Mutating a nanobody against a Prevotella DUF1573 protein

The target was a DUF1573 domain-containing protein from an unclassified Prevotella, or possibly one domain of it: MKIHCGRIGIIVFFMCIVYSSCTKNKQKSLVLSKYECNFGKVRHGVLCADFVKLYNKGKKDIRVSRVGGDCGCTTVLIDRRIIVPGDSTVLHFSLDTKEKIGKIVNYIIIEANTDSVVHYVRLLATVE

The starting nanobody was: QVQLQESGGGLVQAGGSLRLSCAASGRTSSILAMGWFRQAPGKEREFVAAIVWITGYTKYVDSVKGRFTISRDNSKNTVYLEMNSLKPEDTAVYYCGAFVAGVGDADDADAYNYWGQGTQVTVSS

Structure prediction before any mutation:
């Protein structure tokens, strides 16, 4: 139900869910420092390593229940799985290019007790 | 394949200090993190400290915070554990581990892929 503010006032407090002019900003509780990591051109056999911070911007503890990669070439190490409000944790990762050539697209997959359960970091490299 | 060699253990009086070293050889470019674990007789292997190789991030078990420092020397592929204010409870075989592949937490021994043979630390009261 939409109510045009400023038209007639309104005493419809009980139905006052004013959608367009009183809508609160909805913020994600888990926010990553980045959602893509591009290693660029790398020689095969080079270990590509980086990290991403996971921030709890919400009001409840966040528990990371699973982390992993979409292939065995991705190694993942997490500092802490419980992130209290206002805090962060770090997820360290590497991509092994030993048996790869050409354009690589891989994903780190993070599952947490957040409204959107699954979170991704896309990993890009061009292996020569 | 990674090989790890610990050194620097020994006998020391309570309150004393030791510096352990772990030299890595083989395919060391694949190491993401290295850690120190310890095992007293009849106990399970316990996490002590870890360092992420590229970022330098460190983690410690609470009982050693402020007393132990993990560090690395990139030029020698070596990780150190500086142990100060040693207590008899620190007596154990200390093992160096390398986290090369897989998924895990820094303090989980099962995540580490390669291990050294250990070095004995004995703290007399």
């Amino acid at each position: 139900m939409k109510i045009h503010c400023g038209r007639i006032g309104i005493i419809v407090f009980f139905m006052c869910i004013v959608y367009s002019s009183c809508t609160k900003n909805k913020q994600k509780s888990l926010v990553l420092s980045k959602y893509e990591c591009n290693f660029g051109k790398v020689r095969h056999g080079v270990l590509c390593a980086d990290f991403v911070k996971l921030y709890n911007k919400g009001k409840k503890d966040i528990r990371v229940s699973r982390v992993g990669g979409d292939c065995g070439c991705t190694t993942v190490l997490i500092d802490r799985r419980i992130i209290v409000p206002g805090d962060s944790t770090v997820l360290h990762f590497s991509l092994d290019t030993k048996e790869k050539i050409g354009k690589i697209v891989n994903y780190i997959i993070i599952e947490a007790n957040t409204d959107s359960v699954v979170h991704y970091v896309r990993l890009l490299a061009t292996v020569e | 394949q990674v090989q790890l060699q610990e050194s620097g253990g020994g006998l020391v009086q309570a309150g004393g200090s030791l510096r352990l070293s772990c030299a890595a050889s083989g395919r060391t470019s694949s190491i993401l993190a290295m850690g120190w674990f310890r095992q007293a007789p009849g106990k399970e292997r316990e996490f002590v400290a870890a360092i992420v190789w590229i970022t330098g991030y460190t983690k410690y078990v609470d009982s050693v915070k402020g007393r132990f420092t993990i560090s690395r020397d990139n030029s020698k592929n070596t990780v150190y554990l500086e142990m100060n204010s040693l207590k008899p409870e620190d007596t154990a075989v200390y093992y160096c581990g390398a986290f090369v592949a897989g998924v895990g937490d820094a303090d989980d021994a099962d995540a580490y892929n390669y291990w050294g043979q250990g070095t004995q630390v004995t703290v007399s009261s």

The site lay mostly on β-strands. The nanobody's CDR3 ran along target T75 to I78, pairing backbone with backbone, and reached target V67, G68 and R81. CDR2 covered target A49, F51, D79 and H92, while CDR1 approached target D96 and K98. Numbering is sequential along each chain and follows no antibody scheme.

Nothing was measured in a lab: structures and outcomes alike were computed. Each step was compared with the incumbent, the best design up to that point.

Step 1. With T55W and V103R, the nanobody's modelled interaction got much weaker. T55 in CDR2 had rested on target F51, and V103 in CDR3 on target V67, G68 and V76. Both replacements were bulkier and may have crowded the site, but the variant could not be placed reliably.

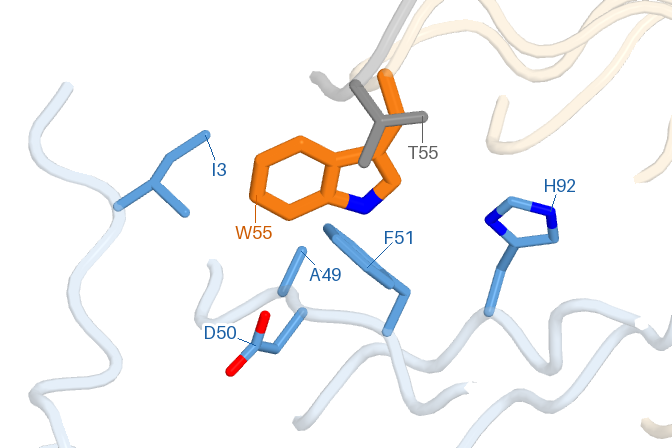
T55W near target A49, D50, F51 and H92, with the old side chain gray, the new one orange and target residues blue. In every panel, a dashed line is a polar contact in that particular model; a bond that most other predictions lack is treated as absent in the text.

Step 2. R27Y with F99I underperformed badly in silico. R27 in CDR1 had formed a salt bridge with target D96, and F99 in CDR3 had covered target T75, V76 and L77. Losing either the charge or the ring could have mattered; the new contacts were uncertain.

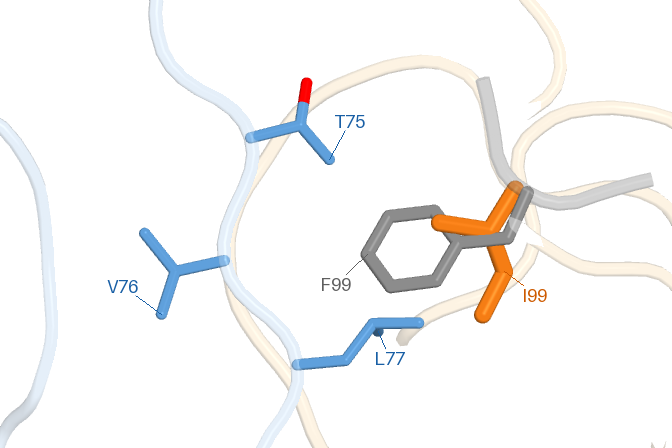
F99I beside target T75, V76 and L77.

Step 3. D105L in CDR3 left predicted binding about the same, and the incumbent stayed. Leucine gave up the salt bridge to target R81 but lay against target I78, R80 and R81. Elsewhere, binder L32 met target T75 and binder T55 left target F51. The added packing may have offset the losses.

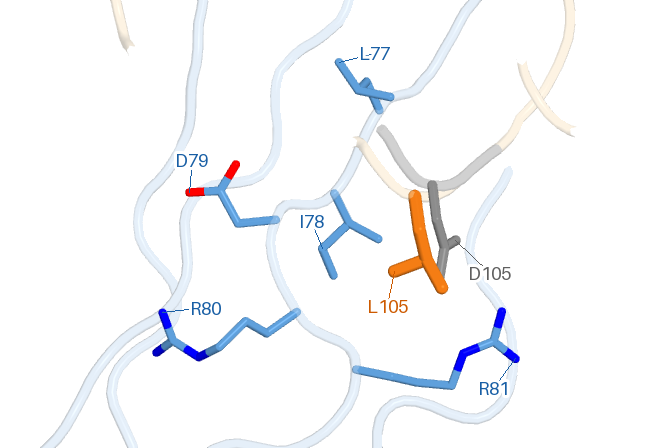
D105L beside target L77 to R81.

Step 4. V52A and F99S were expected to hurt greatly. V52 in CDR2 had leaned on target H92, and F99 on the target's T75 to L77 strand. Shrinking both plausibly stripped packing from two loops at once, and no dependable binding mode emerged.

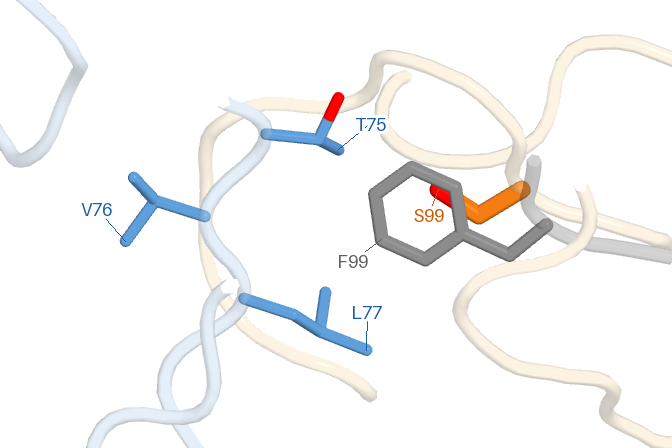
F99S with target T75, V76 and L77.

Step 5. G102Y was predicted to diminish binding. The backbone of this CDR3 glycine had hydrogen-bonded to target T75 and to the main chain of target V76. The variant's placement was uncertain, but such a close approach may need glycine's small size or conformational freedom.

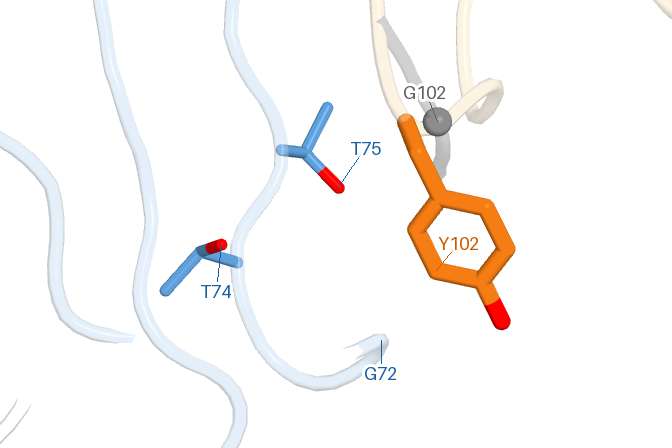
G102Y near target G72, T74 and T75.

Step 6. Combining F99L and G102R made the modelled interaction far weaker. Both positions had held target T75 and V76, one through its ring and the other through its backbone. With no trustworthy complex, their effects could not be separated.

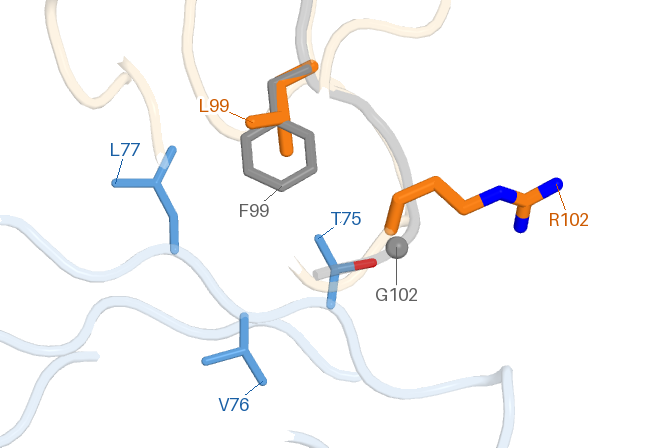
G102R and F99L, laid onto the earlier design's pose, with target T75, V76 and L77.

Step 7. Y57S with D105L underperformed by a wide margin in silico, leaving the docking unresolved. Y57 in CDR2 had hydrogen-bonded to target D79 and lain against target D79 and H92. Since D105L alone had been neutral, suspicion fell on the loss of tyrosine, whose reach serine cannot match.

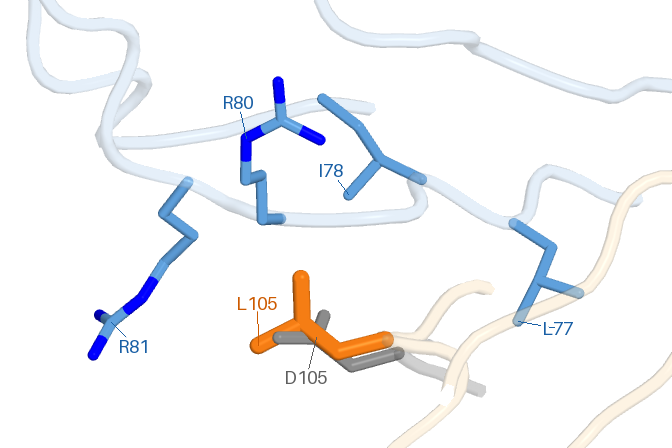
D105L with target L77, I78, R80 and R81.

Step 8. V100T and D105A, both in CDR3, were expected to hurt. V100 had only grazed target T75, while D105 had paired with target R81. Alanine offers neither aspartate's charge nor leucine's packing surface, a possible explanation, though the new geometry was unreliable and V100T may have contributed.

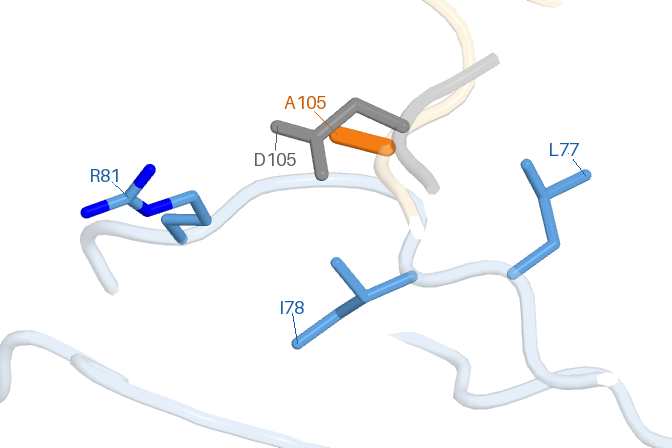
D105A near target L77, I78 and R81.

Step 9. The modelled interaction got weaker with I31V and G102P. I31 in CDR1 had merely brushed target L47, whereas G102 had bonded to the target V76 backbone. Proline lacks an amide hydrogen and restricts the chain, so it may have disturbed that pairing, although no firm structure showed this.

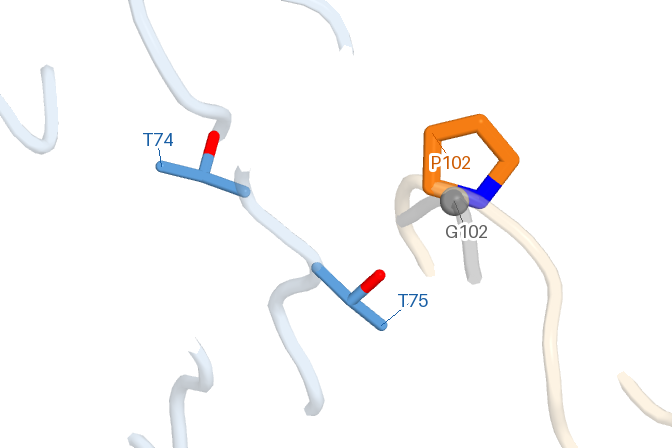
G102P beside target T74 and T75.

Step 10. D105E made no appreciable difference in silico and was not kept. Glutamate preserved the salt bridge and packing with target R81 and also reached target I78. The position apparently had room for a longer acid but gained little from it.

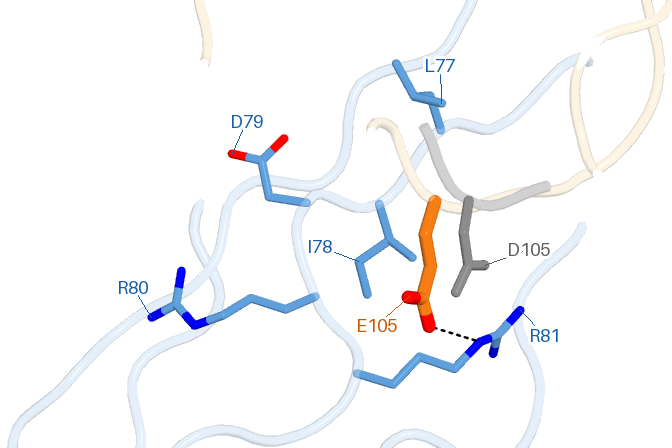
D105E beside target L77 to R81.

Step 11. V103A together with A106V was predicted to diminish binding. In CDR3, V103 had covered target V67, G68 and V76, and A106 had sat against target L77. One side chain shrank as the other grew, and the uncertain model could not distinguish lost packing from crowding.

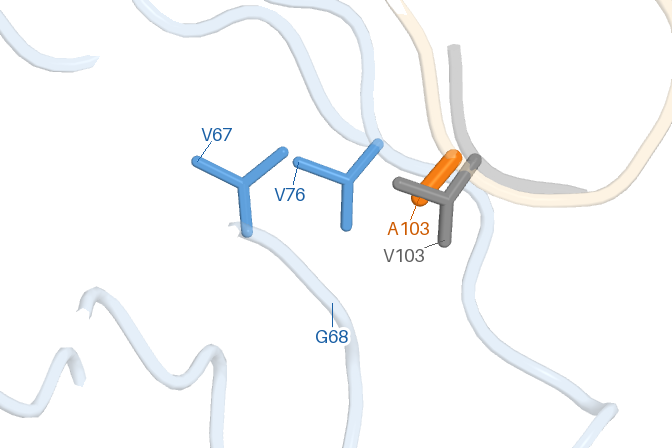
V103A with target V67, G68 and V76.

Step 12. S30K and G104Q were expected to hurt severely. S30 in CDR1 had scarcely reached target L47, but G104 in CDR3 had made main-chain hydrogen bonds with target V76 and I78. A side chain there might disrupt the pairing, though the variant gave no credible arrangement to inspect.

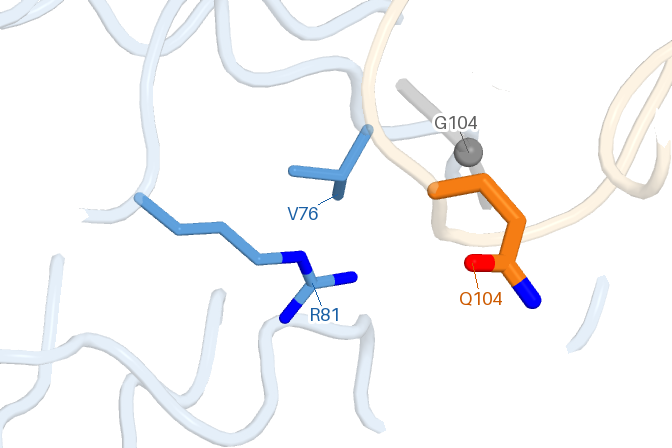
G104Q near target V76 and R81.

Step 13. I54H far outperformed the starting design in silico and became the incumbent. Histidine at this CDR2 position rested on target A49, just as isoleucine had. A flat, more polar ring may suit that surface, but the contacts did not explain so large a gain.

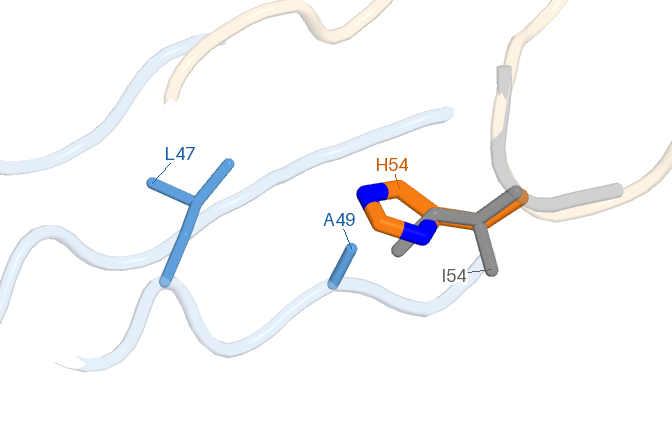
I54H beside target L47 and A49.

Step 14. L32S, made on the I54H background, was predicted to diminish binding sharply. This CDR1 leucine had packed against target T75 and F93, whereas serine only skimmed target L47, T75 and S94. The short polar side chain probably left a hydrophobic contact unfilled.

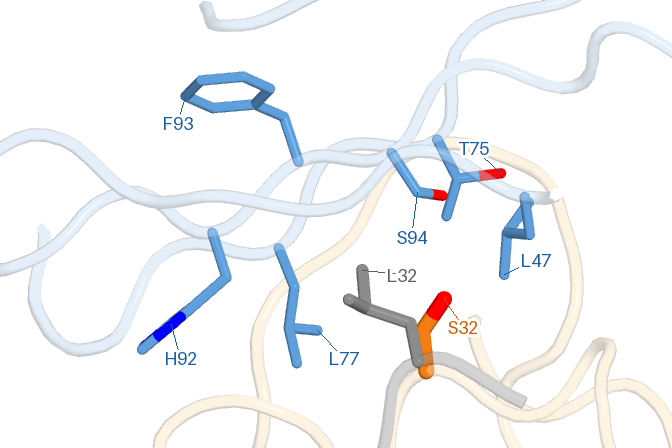
L32S among target L47, T75, F93 and S94.

Step 15. With V103A and A109P in CDR3, the modelled interaction got stronger, and both mutations were carried forward. A103 kept target V67 but let go of target G68 and V76, while position 109 had no consistent contact before or after. Binder K59 gained a salt bridge to target D79, and binder T55 lost its packing against target F51. Proline may have steadied the loop, but neither mutation was tested alone. The result also cast suspicion on A106V in step 11, although the background differed.

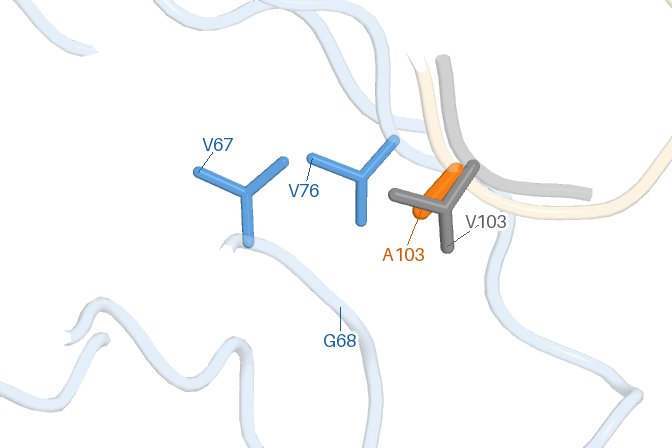
V103A beside target V67, G68 and V76.

Step 16. F99Y with G102I heavily underperformed the incumbent in silico. F99 had covered target T75 to L77, and G102 had paired with target V76; their replacements could not be located with confidence. Every variant lacking that glycine had lost ground, so the tyrosine was not necessarily at fault.

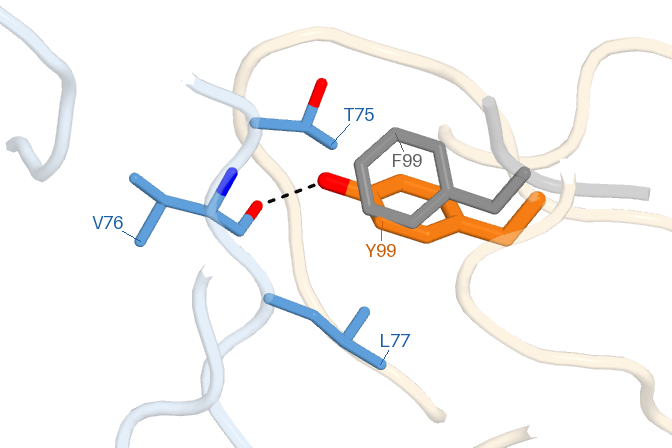
F99Y with target T75, V76 and L77.

Step 17. T55L was expected to hurt substantially. Threonine had by now made only glancing contact with target F51 and H92. Leucine settled against target D50 and F51, but the salt bridge from binder K59 to target D79 disappeared. Extra bulk may have displaced CDR2, which would also fit the T55W variant.

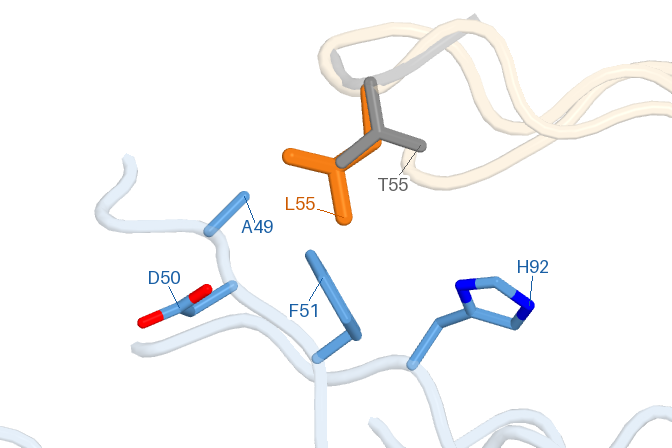
T55L near target A49, D50, F51 and H92.

Step 18. F99H was predicted to boost binding and was kept. Histidine retained the packing against target T75 and L77, and replaced that against target V76 with a hydrogen bond to its backbone. Binder L32 also gained contact with target V76. A ring with polar nitrogens probably suited a strand offering both side chains and accessible backbone.

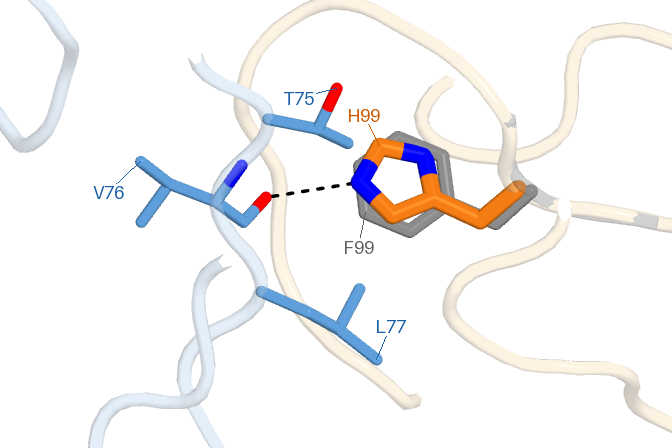
F99H beside target T75, V76 and L77.

The best design carried I54H, F99H, V103A and A109P, and far outperformed the start in silico, with a confidently modelled interface: QVQLQESGGGLVQAGGSLRLSCAASGRTSSILAMGWFRQAPGKEREFVAAIVWHTGYTKYVDSVKGRFTISRDNSKNTVYLEMNSLKPEDTAVYYCGAHVAGAGDADDPDAYNYWGQGTQVTVSS

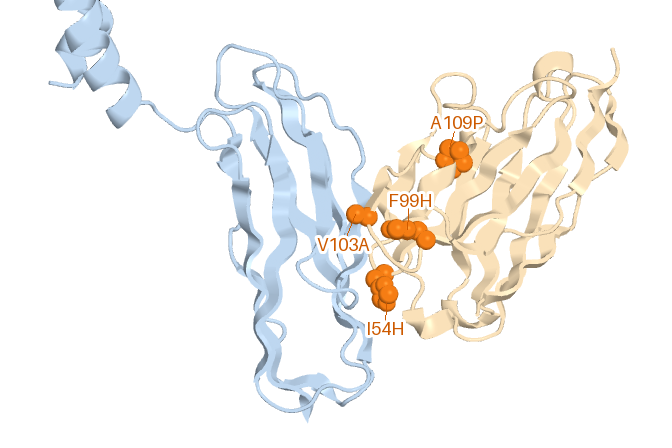
The whole final complex, with the target pale blue, the binder pale orange and side chains that differ from the start as orange spheres.

The predictions favored a binder whose CDR3 backbone paired with target V76 and I78, with glycine at binder positions 102 and 104. Around that pairing they favored histidine at 99, able both to pack and to hydrogen-bond, alanine at 106 against target L77, and alanine at 103 together with proline at 109. Binder position 105, facing target R81, accepted either acid or leucine.

In the other loops, histidine at binder position 54, over target A49, brought the largest predicted gain. The models also favored a hydrophobic leucine at 32 against target T75 and F93, and tyrosine at 57 across target D79 and H92. They argued against bulk at binder position 55, a small polar residue at 32 and replacing G102. On the weaker evidence of paired mutations, they also discouraged replacing binder G104 or removing the rings at 57 and 99.